# Shaping a minibinder for a bacterial HEPN domain-containing protein

The starting design is an 84-residue minibinder that lays its third and fourth helices against a mostly helical face of its target, a bacterial HEPN domain-containing protein. All structures and binding outcomes here are computed, not measured.

Target sequence: MSEEFNLWLEKARESLDDAVASLRNHRYGLTAWCCQQSLEKLLKAAIIKRKNQRPRKIHDLLPLLRESGLDMPEAKITEIAKISKFYFLVRYPDINRKFFATPQIAKTTLEKTKEIFLWIEKKLTE

Starting binder: MKEVYEFLLTVFGGDVKKAQKGLDALKNNPYALEFILTIRKRVIKLRGDDPDTVQEFIDILKIAVEQAIKYQEAREKASGISPQ

Predicted structure:
Amino acid sequence: MSEEFNLWLEKARESLDDAVASLRNHRYGLTAWCCQQSLEKLLKAAIIKRKNQRPRKIHDLLPLLRESGLDMPEAKITEIAKISKFYFLVRYPDINRKFFATPQIAKTTLEKTKEIFLWIEKKLTE
Amino acid sequence: MKEVYEFLLTVFGGDVKKAQKGLDALKNNPYALEFILTIRKRVIKLRGDDPDTVQEFIDILKIAVEQAIKYQEAREKASGISPQ
């Protein structure tokens, strides 16, 4: 495995761990952002491993998923499309704070991110 | 409340059913009402000047409203209080 692949995978796992810690600390906007970051980094690792290519320098998860060639089930694609939007909110702190005023979206997002993360990881070891 | 409903109606492309469901799910939550009005203010300010950013705000609003509708429907089923 390439050193670049291993670095992206490590950074993806770090971001997922940061999401868990952020939820525990009631940082719901940060939780969701870390979820998006973990999947972005994991998809970039997948592109390197599966396509032997440098991933595009973008944050939108759907084009990265398409570039990876992973055959993700429709239900997971629907969830990843939602998670992809949370990167945008970082730019608008006032809206971000109001959107994540309660934990509901952050908790659901983390649960779905863990499921998607595990699914992708298994595909990368097959 | 009328202002929020009319904005939701516009956001959901005139879908009266979705707009009413959204209002019903959010009407007793002052955080939700303030959030919607904040988005509306941003959309009005940017309309015509930055349609891509406007669309991002619309997408985020839709996520919040649809999640609230889904949550309310799940609570109604779990409580056993169903419409006949």
């Amino acid at each position: 495995m390439s050193e670049e692949f291993n670095l992206w995978l490590e950074k993806a796992r770090e971001s997922l761990d940061d999401a868990v810690a952020s939820l525990r600390n009631h940082r719901y906007g940060l939780t969701a952002w870390c979820c998006q970051q973990s999947l972005e980094k994991l998809l970039k690792a997948a592109i390197i491993k599966r396509k032997n290519q440098r991933p595009r320098k973008i944050h939108d998860l759907l084009p990265l998923l398409r570039e990876s060639g992973l055959d993700m089930p429709e239900a997971k694609i629907t969830e990843i499309a939602k998670i992809s939007k949370f990167y945008f909110l970082v730019r608008y702190p006032d809206i971000n704070r109001k959107f994540f005023a309660t934990p509901q979206i952050a908790k659901t997002t983390l649960e779905k991110t863990k499921e998607i993360f595990l699914w992708i990881e298994k595909k990368l070891t097959e | 409340m009328k202002e929020v409903y009319e904005f939701l109606l516009t956001v959901f492309g005139g879908d009266v059913k979705k707009a009413q469901k959204g209002l019903d799910a959010l009407k007793n939550n002052p955080y939700a009402l303030e959030f919607i009005l904040t988005i509306r203010k941003r959309v009005i300010k940017l309309r015509g000047d930055d349609p891509d950013t406007v669309q991002e705000f619309i997408d985020i609003l839709k996520i919040a409203v649809e999640q609230a509708i889904k949550y309310q429907e799940a609570r109604e089923k779990a409580s056993g209080i169903s419409p006949q």

The binder's F35 and I39 on helix 3, with F57, I60 and I63 on helix 4, cover a hydrophobic patch formed by target F88, L89, Y92, I95 and F99. Around it, binder R42 forms a salt bridge with target D94, while binder E56 and D59 pair with target K85. Each round changes the incumbent, the best binder so far.

## T53V+K62Q

Is T53V+K62Q an upgrade over the starting design? No, it is predicted to be a sideways move. On helix 4, T53 rests against target F88, whereas the similarly sized valine only grazes F88 and Y92. Position 62 makes no lasting contact either way. Binder E34 and R42 lose their packing on target K98 and Y92, respectively. The start remains the incumbent.

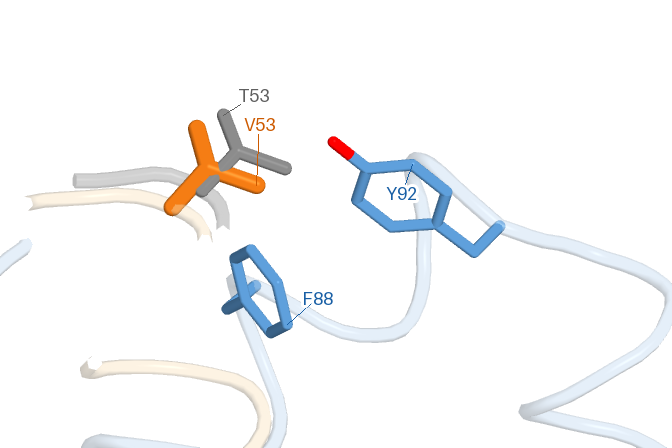
T53V beside target F88 and Y92, with the old side chain gray, the new one orange and target residues blue. Each close-up shows one of several predicted models, with close polar atoms joined by dashes; only those that persist from model to model count as bonds in the text.

## E56D+F57L

Is E56D+F57L beneficial, detrimental or neutral? Detrimental, by prediction. These helix 4 changes shorten the acid that reaches target K85 and remove the ring lying against target F88, Y92 and I95. Either could matter, but the variant cannot be placed reliably, so its contacts are unknown.

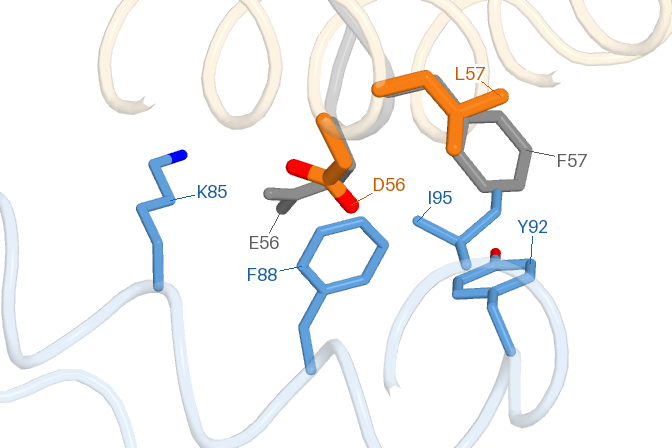
F57L and E56D with target K85, F88, Y92 and I95.

## T53I+P83K

What happens to binding when the binder carries T53I+P83K? It is expected to stay level, so the incumbent stands. Like valine, isoleucine at 53 only brushes target F88 and Y92, suggesting that extra hydrophobicity buys little here. Binder position 83, in a loop, has no stable contact before or after.

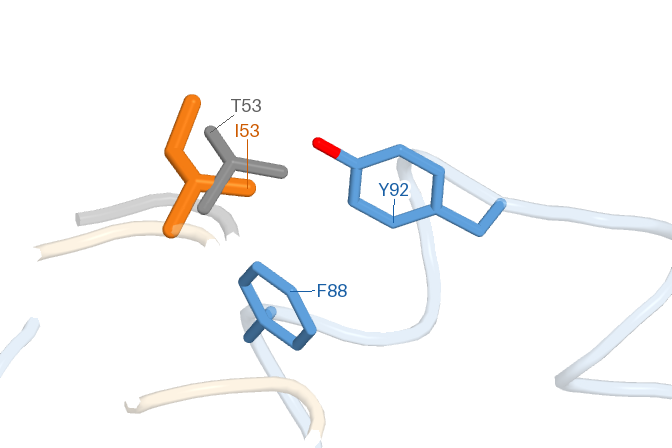
T53I beside target F88 and Y92.

## F35M+F57I

Does F35M+F57I improve on the incumbent? No, it is a large predicted downgrade. The binder gives up the F35 ring, against target I95, K98 and F99, along with the F57 ring, and no dependable pose emerges. Losing F57 is a plausible cause, though the methionine may contribute.

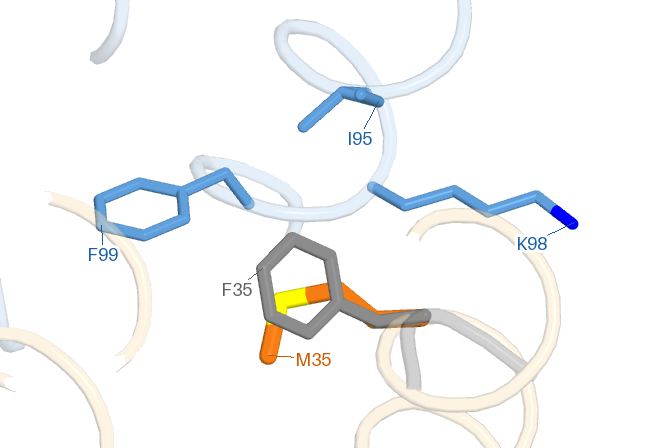
F35M with target I95, K98 and F99.

## E34D+F35L

Would you call E34D+F35L helpful, harmful or neutral? Very helpful in the prediction, and it becomes the incumbent. On helix 3, the shorter D34 keeps the packing against target K98 and adds a salt bridge to it. L35 still meets target K98 and F99 but lets go of I95. The smaller residues may let the charges settle together, though neither change can be credited alone.

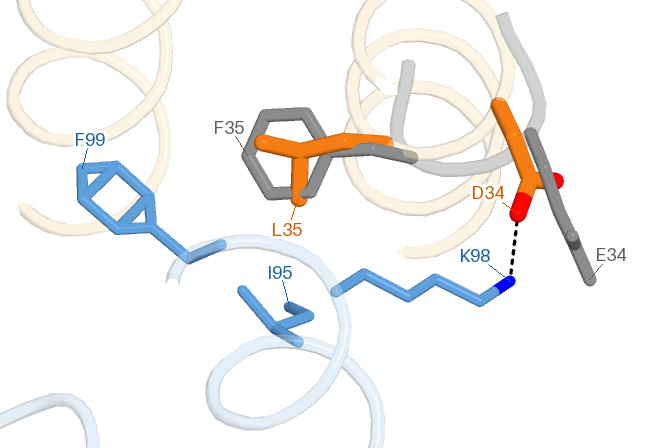
F35L and E34D with target I95, K98 and F99.

## D34Y+E56L+D59Y

How does binding respond to D34Y+E56L+D59Y? It is predicted to deteriorate sharply. Y34 still touches target K98, and L56 and Y59 still touch target K85, but the salt bridges to these lysines vanish. The binder shifts, and its F57 leaves target F88. Packing apparently cannot replace the charge pairing, even with L56 reaching target Y92.

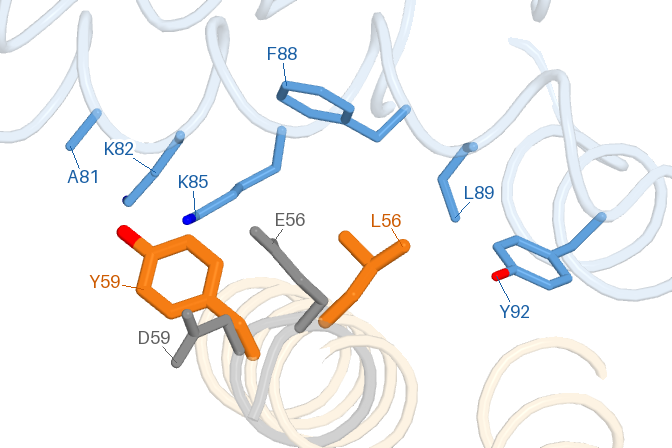
E56L and D59Y with target A81, K82, K85, F88, L89 and Y92.

## L35W+I39S

Is L35W+I39S an upgrade? No, it is computed to be a steep downgrade, with no trustworthy placement. Tryptophan may be too bulky where L35 meets target K98 and F99, while small, polar serine probably cannot cover target I95 as I39 does.

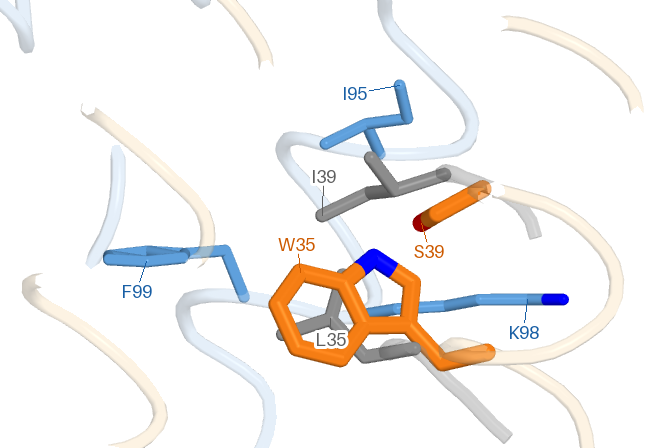
L35W and I39S laid onto the earlier design's pose, with target I95, K98 and F99.

## Y31Q+Y71E

Which word fits Y31Q+Y71E: beneficial, detrimental or neutral? Beneficial, as modelled, and both changes carry forward. Neither tyrosine holds a steady contact in the incumbent. Now Q31 on helix 3 grazes target T102, and E71 on helix 4 grazes target Q104. Binder K70 also no longer sits close to target K82, so reduced repulsion may explain more than those faint contacts do.

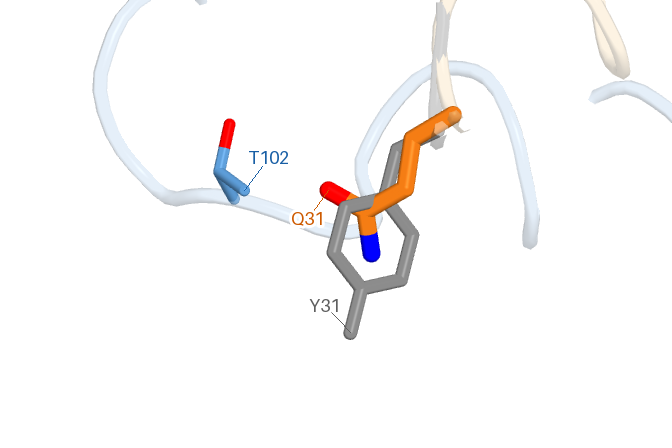
Y31Q beside target T102.

## E56H+I60M

What does E56H+I60M do to binding? It is expected to weaken it. H56 stays against target F88 but loses the salt bridge to K85. M60 keeps the isoleucine's partners, target K85, F88, L89 and F99, and adds F86. That wider reach may not repay the lost polar interaction or methionine's greater flexibility.

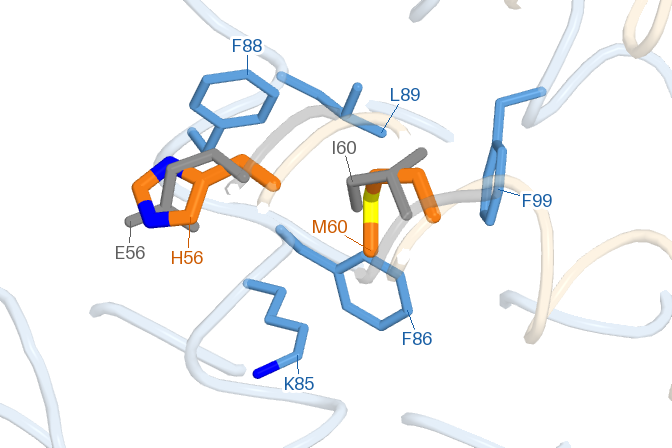
I60M and E56H with target K85, F86, F88, L89 and F99.

## Q67I+E71D

Does Q67I+E71D beat the incumbent? No, the prediction is roughly a tie, and neither change stays. On helix 4, isoleucine leans on target I105 just as glutamine does. The shorter D71 loses the faint touch on target Q104, and binder K70 returns near target K82, which suggests that this repulsion is not decisive alone.

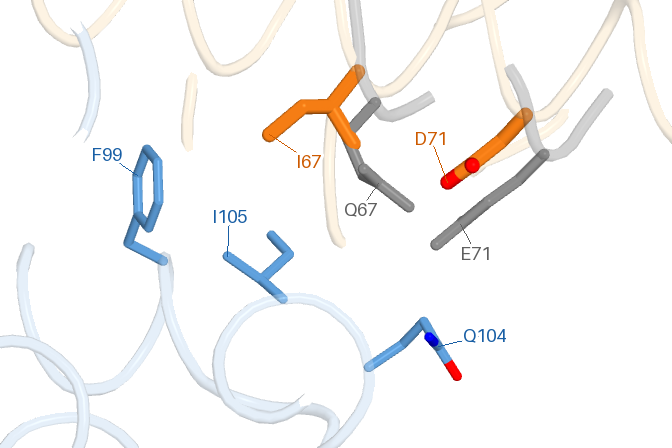
Q67I and E71D with target F99, Q104 and I105.

## L35Q+I63E

Is L35Q+I63E favorable, unfavorable or neutral? Strongly unfavorable by prediction, and its pose is uncertain. In the incumbent, L35 and I63 both cover target F99 and lie along nearby lysines. Polar replacements probably pay to shed water beside that ring without gaining comparable packing.

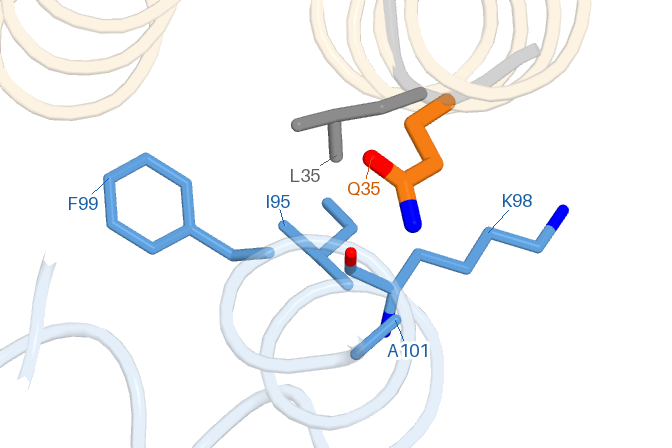
L35Q laid onto the earlier design's pose, with target I95, K98, F99 and A101.

## D24K+E56N+L61A

What happens to binding with D24K+E56N+L61A? It is predicted to improve, making this the incumbent. N56 trades the salt bridge with target K85 for a hydrogen bond and stays against F88, so a charge at 56 appears dispensable. Binder positions 24, on helix 2, and 61, on helix 4, have no stable target contact before or after. The contacts alone do not explain the gain.

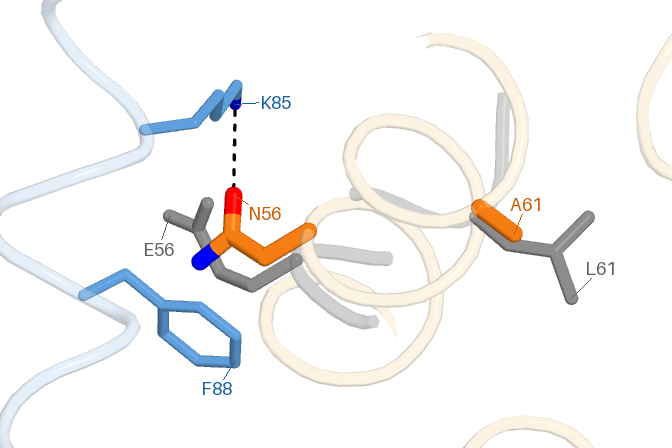
E56N and L61A with target K85 and F88.

## L35F+I60F

Is L35F+I60F a step up? No, it is modelled as a long step down. F35 regains target I95, but F60 leaves target F86 and F99 and meets Y92. Binder T53 and N56 also come off target F88. The larger rings seem to disturb the fit across the patch.

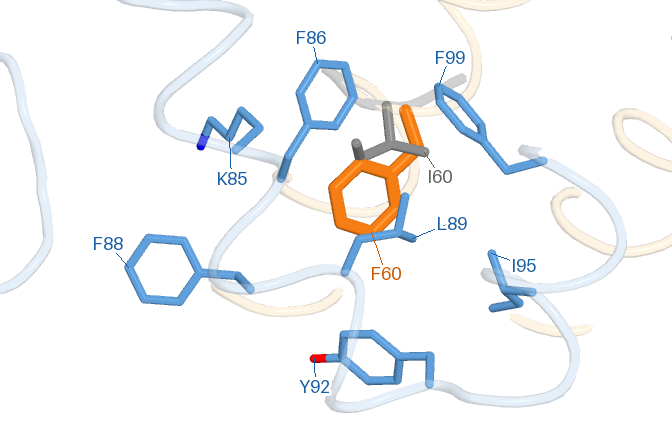
I60F with target K85, F86, F88, L89, Y92, I95 and F99.

## I63E+Q67K

Should I63E+Q67K count as beneficial, detrimental or neutral? Severely detrimental, as computed. E63 stays against target F99 but loses the packing on K82 and forms no salt bridge with it. K67 keeps the contact with target I105. Charges beside these hydrophobic residues are a likely cost, though I63E again comes with a second change that may share the blame.

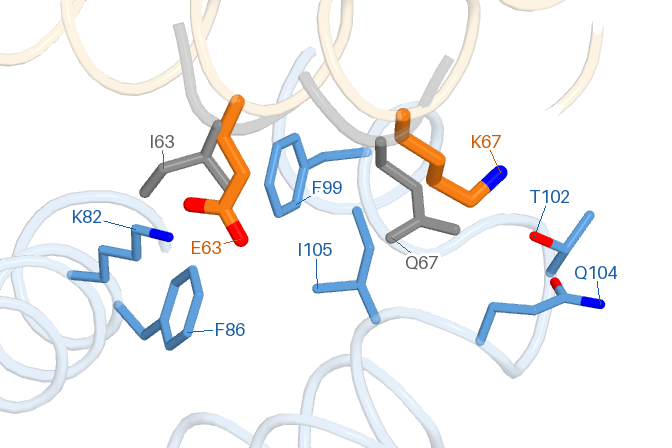
I63E and Q67K with target K82, F86, F99, T102, Q104 and I105.

## R42E+I60V

Where does binding go with R42E+I60V? It is expected to hold level, and the incumbent stays. On helix 3, E42 loses the salt bridge to target D94 and only skims Y92 and I95. V60 keeps target K85 and L89 but no longer reaches F86 or F99. Binder T38 gains packing on target I95, which hardly explains why these losses are tolerated.

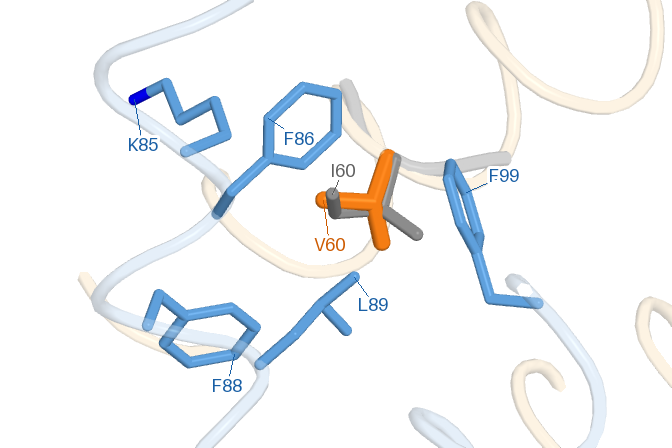
I60V with target K85, F86, F88, L89 and F99.

## N56I+F57E+I60V

Is N56I+F57E+I60V an upgrade over the incumbent? No, it is a major predicted downgrade. I56 loses the hydrogen bond to target K85. E57 keeps target I95 but abandons F88 and Y92, while V60 touches target L89 and F99. Since I60V is tolerated alongside R42E, suspicion falls on the lost hydrogen bond and the acid facing a hydrophobic surface.

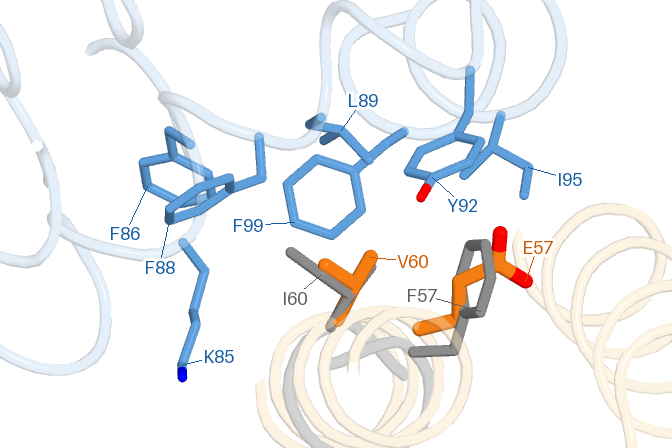
I60V and F57E with target K85, F86, F88, L89, Y92, I95 and F99.

## What this target wants

The best design carries D24K+Y31Q+E34D+F35L+E56N+L61A+Y71E. It is predicted to bind far better than the start, with a confidently modelled interface.

Final binder: MKEVYEFLLTVFGGDVKKAQKGLKALKNNPQALDLILTIRKRVIKLRGDDPDTVQNFIDIAKIAVEQAIKEQEAREKASGISPQ

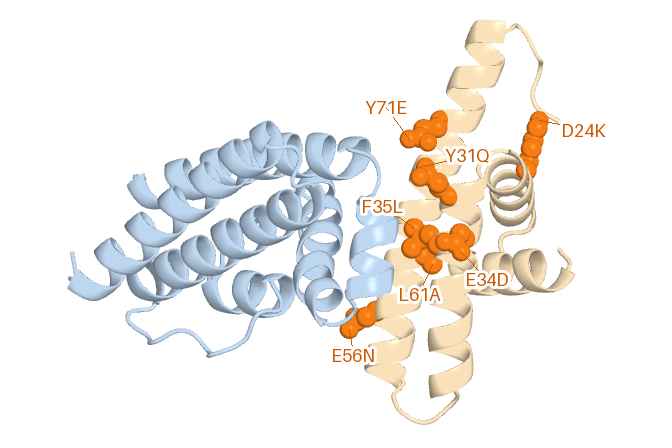
The final complex, with the target pale blue, the binder pale orange and side chains that differ from the start as orange spheres.

The predictions favor a hydrophobic center of well-matched sizes: binder F57 across target F88, Y92 and I95, binder I39 on target I95, and the aliphatic L35, I60 and I63 of the binder around target F99. At the rim, they favor polar partners for the target's lysines: binder D34 and T38 for K98, and binder N56 and D59 for K85. Binder positions 53 and 67 accept isoleucine without gain, and the salt bridge from binder R42 appears negotiable.

Because the changes come in groups, advice on any single position is an inference. Still, the predictions argue against large rings at binder positions 35 and 60, losing the ring at 57, putting polar or charged side chains in the center, and stripping the target's lysines of their polar partners.